# A nanobody against a BMC domain-containing protein

## The three loops

Our starting design was a 124-residue nanobody that rested all three CDR loops on a BMC domain-containing protein from Oscillospiraceae. Every structure and binding outcome here was predicted from a modeled interface, and none was measured.

The target: MRKEADRTDVLSAKRTAMVKCTVISRPSQSVVQMLSRKICDRELRERLRLEPPDAVGICQGSVLEMMEAGDIAEKASGVTAGELGGSCPQHITCLAILGSISAVNAAVDAVCTKLENR

The starting nanobody, numbered sequentially: QVQLQESGGGLVQAGGSLRLSCATSTHLDRFYDMAWFRQAPGKEREFVAVLYASNGIADYANSVKNRFTISRDNAKNTVYLQMNSLKPEDTAVYYCAAVSPFRDAYDVNSYYNWGQGTQVTVSS

This is the structural model for those sequences.
């Protein structure tokens, strides 16, 4: 019954690190400034300089996971997502999720739930 | 700066339908969630509907669910509110509004860009 599970679990060593997420409500001016420098999407950076978001979610994981997370987040609530620059080698990156406090919390919950269950 | 102009209001009998339009001065991109609010005489301006730019999903106040539909035509830079099964309590000035996705779409205080409003009157 479980005799082949060890080979499958060994092959699962290709799995990336766990997705880590946090939510910052009413981000400080310094955090907003960092976001305005690190977000890759130029239009989103420009919009961020006009007004700070009510909240920001930050998720970290593989590039593939963060692409999926962006789609999950934007479908779950009225948020806008963008990749943070300065990605490391090994295909690890961060995603910023910007919106109202309730919308960001809902989007991050959706991301964590769906990516934990894949 | 987005300019907003509502049209399509008028007098209609209870049970009737009306379609409101909101023309915008610029194309509607992913940084404009669009909403309708209304204000009845002696009452505060209240949320009616929102259409999110990021996902195209709409949400509605409970009092108008299943009767009203918000939509948009990006080619015409126009947002619509289709109002069906109208009731006398729907009588109000209806306002179109734009908000960034960074703000709470349900809070009237999140909105900086309002139209002039269009009167809807529903008679018994």
């Amino acid at each position: 019954m479980r005799k082949e599970a060890d080979r499958t679990d060994v092959l699962s060593a290709k799995r990336t690190a766990m997705v880590k997420c946090t939510v910052i409500s009413r981000p400080s001016q310094s955090v907003v400034q960092m976001l305005s420098r690190k977000i890759c999407d130029r239009e989103l950076r420009e919009r961020l300089r006009l007004e700070p978001p009510d909240a920001v979610g930050i998720c970290q994981g593989s590039v593939l996971e963060m692409m999926e997370a962006g789609d999950i987040a934007e479908k779950a609530s009225g948020v806008t997502a963008g990749e943070l620059g300065g990605s490391c080698p090994q295909h690890i990156t961060c995603l910023a999720i910007l919106g109202s406090i309730s919308a960001v919390n809902a989007a991050v919950d959706a991301v964590c739930t769906k990516l934990e269950n894949r | 700066q987005v300019q907003l102009q509502e049209s399509g209001g008028g007098l209609v009998q209870a049970g009737g339908s009306l379609r409101l339009s909101c023309a915008t001065s610029t194309h509607l991109d992913r940084f404009y969630d669009m909403a309708w609010f209304r204000q009845a005489p002696g009452k505060e301006r209240e949320f009616v509907a929102v259409l999110y730019a990021s996902n195209g999903i709409a949400d509605y106040a409970n009092s108008v669910k299943n009767r009203f539909t918000i939509s948009r035509d990006n080619a015409k830079n126009t947002v619509y509110l289709q109002m069906n099964s109208l009731k006398p309590e729907d009588t109000a000035v209806y306002y179109c509004a734009a908000v960034s996705p960074f703000r709470d779409a349900y809070d009237v205080n999140s909105y900086y860009n309002w139209g002039q409003g269009t009167q809807v009157t529903v008679s018994s």

In CDR1, R30 formed salt bridges with target D41 and E43, while F31 lay against the helix carrying E43, L44 and R47. In CDR2, Y52 covered target G78, S54 hydrogen-bonded to the backbone of V79, and N55 to that of E74 and S77.

In CDR3, F102 nestled among target L44, R47, L48, E51, P53 and L98, and made a backbone hydrogen bond with D54. Beside it, the binder's S100 hydrogen-bonded to target E51, and R103 paired with E51 and D54. Each trial mutated the best design so far, which we'll call the parent.

## The charged and aromatic contacts

We began with R30E/Y52Q/S54Y, whose predicted affinity came out far behind the parent's. No reliable pose emerged, so we can only infer why. Glutamate brought negative charge toward target D41 and E43, position 52 lost its ring, and tyrosine may have crowded the backbone that serine had bonded.

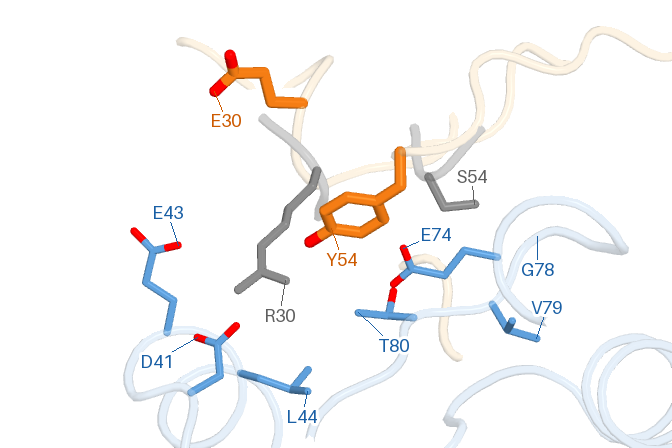
S54Y and R30E, laid onto the parent's pose near target D41, E43, G78 and V79, with old side chains gray, new ones orange and target residues blue. Here and below, any dashes link polar atoms that lie close in one sampled model; the text goes by what most predictions agree on, which may be fewer bonds.

With F31K/N55Q/R103Y, binding was expected to decrease sharply. The placement was uncertain, but lysine put a positive charge where F31 had met target R47, glutamine lengthened a backbone-binding side chain, and tyrosine could not form salt bridges with target E51 and D54.

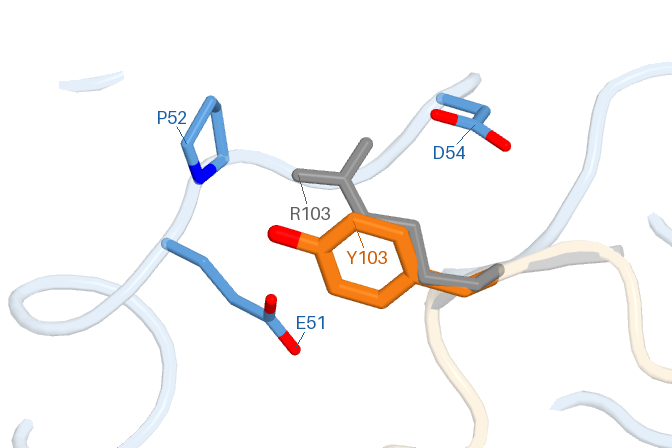
R103Y, laid onto the parent's pose beside target E51, P52 and D54.

The R30K/N55S/S100T/F102W variant seemingly had much lower affinity in the model. These look like conservative mutations, yet the binder had no dependable pose. Perhaps tryptophan overfilled the F102 pocket, or the shorter residues at 30 and 55 fell short of their partners.

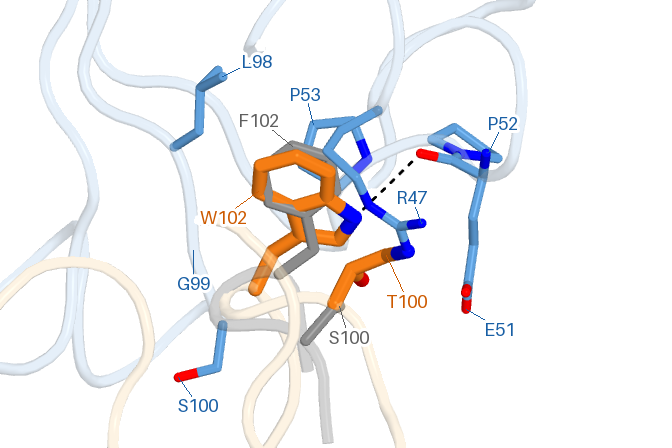
F102W and S100T among target R47, E51, P53 and L98.

## The rim and CDR3

The I57K/P101A/V108P variant was predicted to gain affinity, and it became the parent. In CDR2, I57 had only grazed target K75, whereas lysine hydrogen-bonded to its backbone. In CDR3, alanine kept most of P101's light contacts, apart from target L98, and position 108 stayed off the target. The new bond is a plausible contributor, though the exchanged prolines could also have altered the loop.

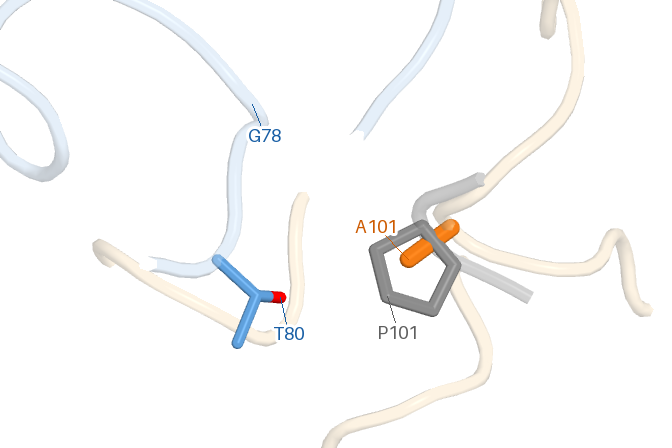
P101A beside target G78 and T80.

Per the model, S100D/D104N/Y112R moved binding downward. The parent's S100 hydrogen-bonded to both target R47 and E51. Aspartate made a salt bridge with R47 but sat close to the like-charged E51. N104 lost the backbone hydrogen bond to target D54, while R112 newly paired with E51. So added salt bridges did not ensure a gain, perhaps because a neutral hydroxyl better suits a spot between opposite charges.

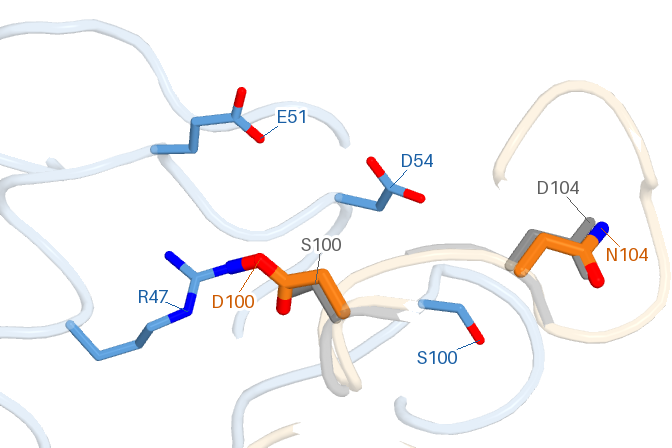
S100D and D104N near target R47, E51, D54 and S100.

With Y32I/S100V/F102V, the predicted complex was likely far looser, and its geometry was unresolved. Y32 had only brushed target R47. More suggestively, valine at 100 could not offer serine's hydrogen bonds, and at 102 it would fill much less of the pocket.

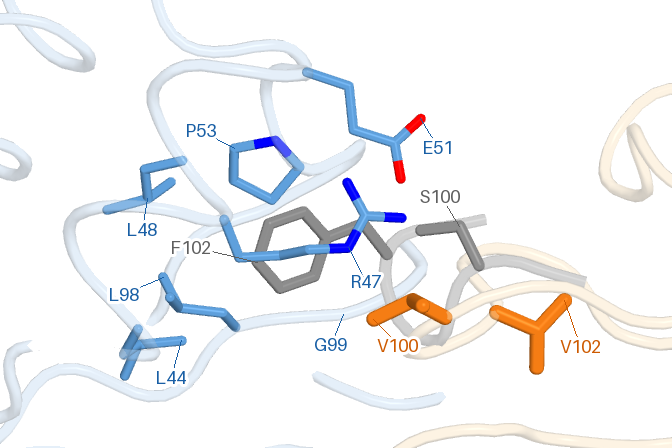
F102V and S100V, laid onto the parent's pose among target L44, R47, L48, E51 and L98.

## CDR1 and the target helix

For R30Y/F31T/S100A/D104E, computed affinity fell well behind the parent's. With no trustworthy pose, we can only note what was removed: the charge facing target D41 and E43, the ring against the helix, and the hydroxyl between R47 and E51. Position 104 kept its charge but grew longer.

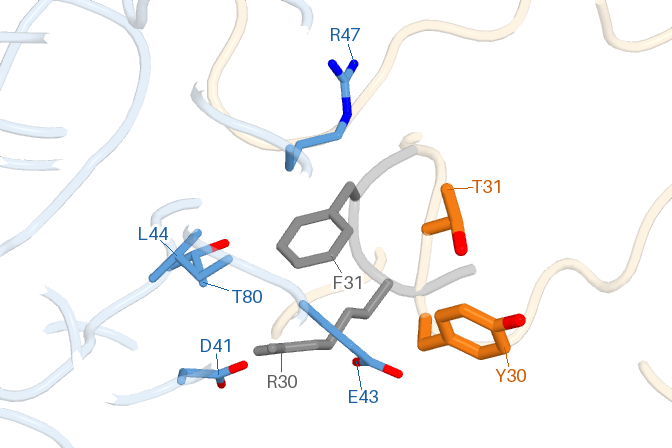
R30Y and F31T, laid onto the parent's pose near target D41, E43, L44 and R47.

After F31N/Y32L/N55L/S100P, binding was expected to drop steeply, and the model could not settle on a placement. Asparagine offered little nonpolar surface to target L44, and leucine replaced the ring near R47. Neither L55 nor P100 had a side chain able to make the former hydrogen bonds.

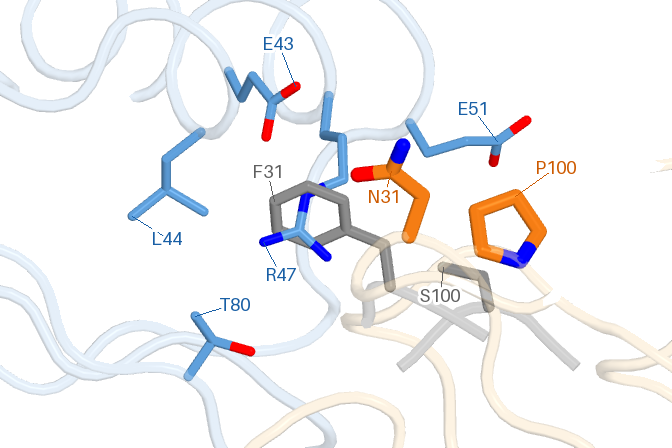
F31N and S100P near target E43, L44, R47 and E51.

## CDR3 and CDR2 around their contacts

The V99T/A101P/D107S/P108V variant appeared to have lower predicted affinity. It restored the original residues at 101 and 108 while keeping K57. P101 again brushed target L98, and the other mutated positions stayed clear of the target, yet R103 lost its salt bridge with target D54. That suggests an indirect effect on the shape of CDR3.

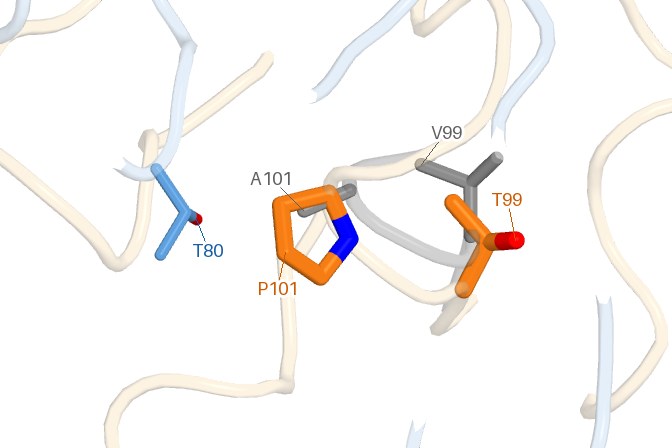
A101P and V99T, with target T80.

The Y32H/Y52H/D104Y variant was predicted to lose much of its affinity, and no convincing pose was found. Smaller, more polar rings replaced the tyrosines by target R47 and G78, and a bulky one arrived near D54. The parent's modest contacts there don't readily explain so large a loss.

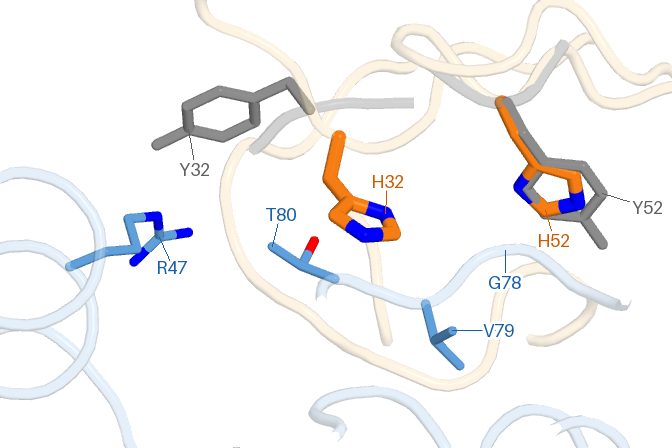
Y32H and Y52H, laid onto the parent's pose near target R47, G78, V79 and T80.

In the model, R30Q/S54L/F102I sent binding far downward, leaving the pose in doubt. Glutamine lacked the charge for target D41 and E43, leucine lacked the hydroxyl for the V79 backbone, and branched isoleucine may have fitted poorly where the flat ring had been.

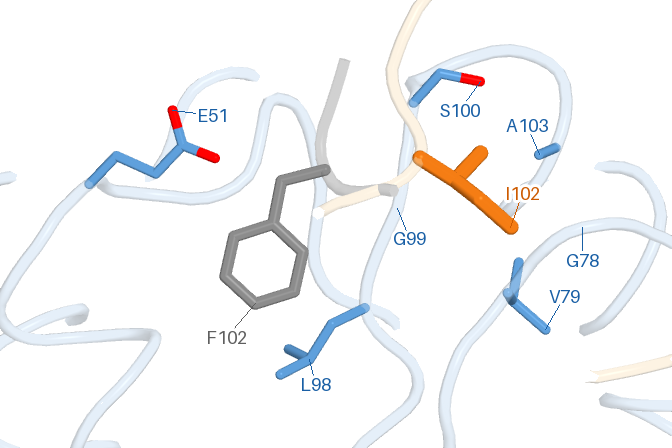
F102I, laid onto the parent's pose near target E51, L98 and G99.

The modeled complex with N55Y/K57V/S100D/R103K was probably much looser than the parent's. Here we could see the contacts. Y55 and V57 both leaned on target K75, giving up the hydrogen bonds to the E74, S77 and K75 backbone. D100 again paired with target R47 while crowding E51, and the binder's D104 lost its backbone bond to target D54. K103 preserved arginine's salt bridges, making it the least obvious suspect.

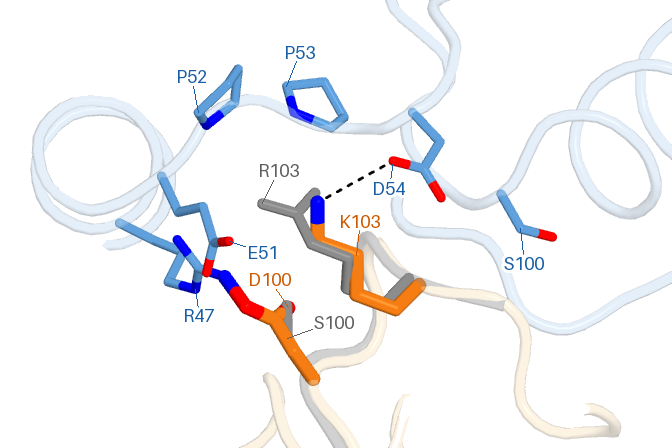
R103K and S100D near target R47, E51, P52 and D54.

## In and around the loops

For M34I/A53G/A58T/Y111D, predicted affinity came out ahead, and this became the parent. None of these positions held a steady target contact before or after. Elsewhere, K57 settled against target K75, and D104 lost its backbone bond to target D54, so that bond seemed dispensable. The contacts explain little here, though the loops may have been better supported.

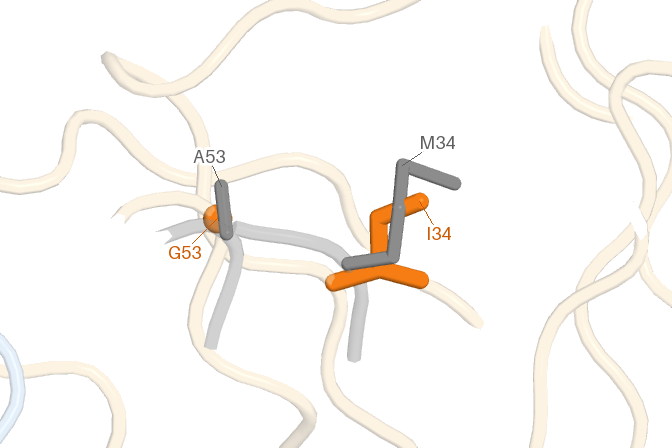
M34I and A53G, with no target residue near enough to draw.

With Y52I/Y106R/S110G, binding was expected to increase, and these mutations were also carried forward. Isoleucine only skimmed target G78, which tyrosine had covered, and positions 106 and 110 remained off the target. The binder's Y32 lost a hydrogen bond to target R47, and K57 eased away from the close fit against K75. The contacts don't account for the gain, but they suggest that position 52 did not need a ring.

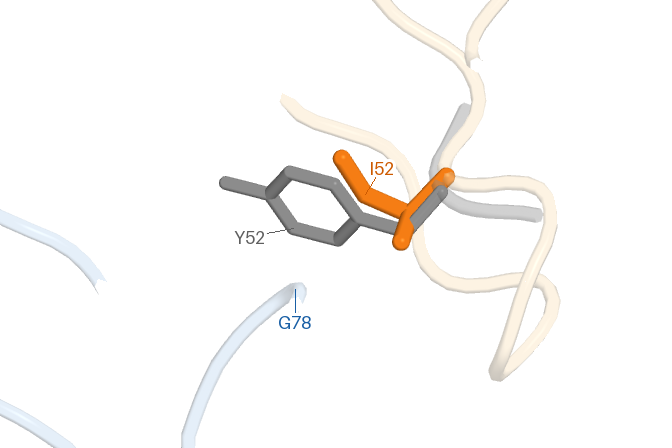
Y52I beside target G78.

The Y32W/N55I/F102M variant, by prediction, had much lower affinity. W32 pressed more closely on target R47, and I52, K57 and R103 picked up contacts. But I55 merely rested on target E74, without asparagine's backbone hydrogen bonds, and M102 kept most of the pocket contacts while losing target L48. Those losses may have outweighed the additions.

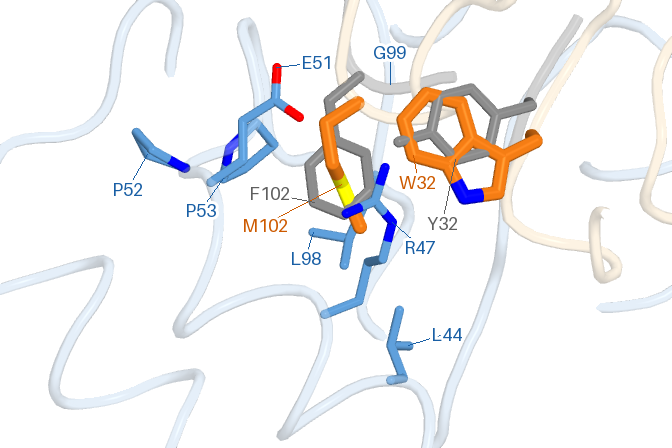
F102M and Y32W among target L44, R47, E51, P53 and L98.

## The whole interface

The best design combined I57K/P101A/V108P, M34I/A53G/A58T/Y111D and Y52I/Y106R/S110G. It had a confidently modeled interface and was predicted to bind far better than the start.

Its sequence: QVQLQESGGGLVQAGGSLRLSCATSTHLDRFYDIAWFRQAPGKEREFVAVLIGSNGKTDYANSVKNRFTISRDNAKNTVYLQMNSLKPEDTAVYYCAAVSAFRDARDPNGDYNWGQGTQVTVSS

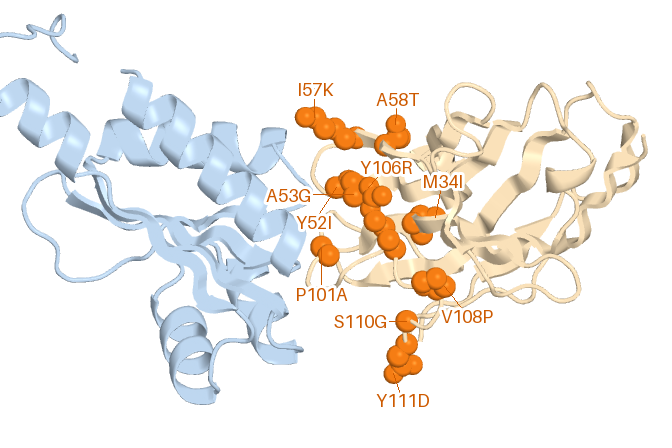
The final complex, with the target pale blue, the binder pale orange and side chains that differ from the start as orange spheres.

So what did this target want? Mutations always came in groups, so each preference is an inference. The predictions favored a positive side chain at binder position 30 for target D41 and E43, and another at 103 for E51 and D54, with arginine retained at both. They favored phenylalanine at 31 against the helix, and at 102 in the pocket lined by target L48, P53 and L98. They also favored hydrogen-bonding side chains: S54, N55 and K57 along the target backbone from E74 to V79, and a small, neutral S100 between target R47 and E51.

The predictions disfavored variants that put negative charge beside the target's acidic residues, resized F102, or traded those hydrogen bonds for hydrophobic bulk. The predicted gains came from keeping the central contacts and varying the rim and the residues behind the loops.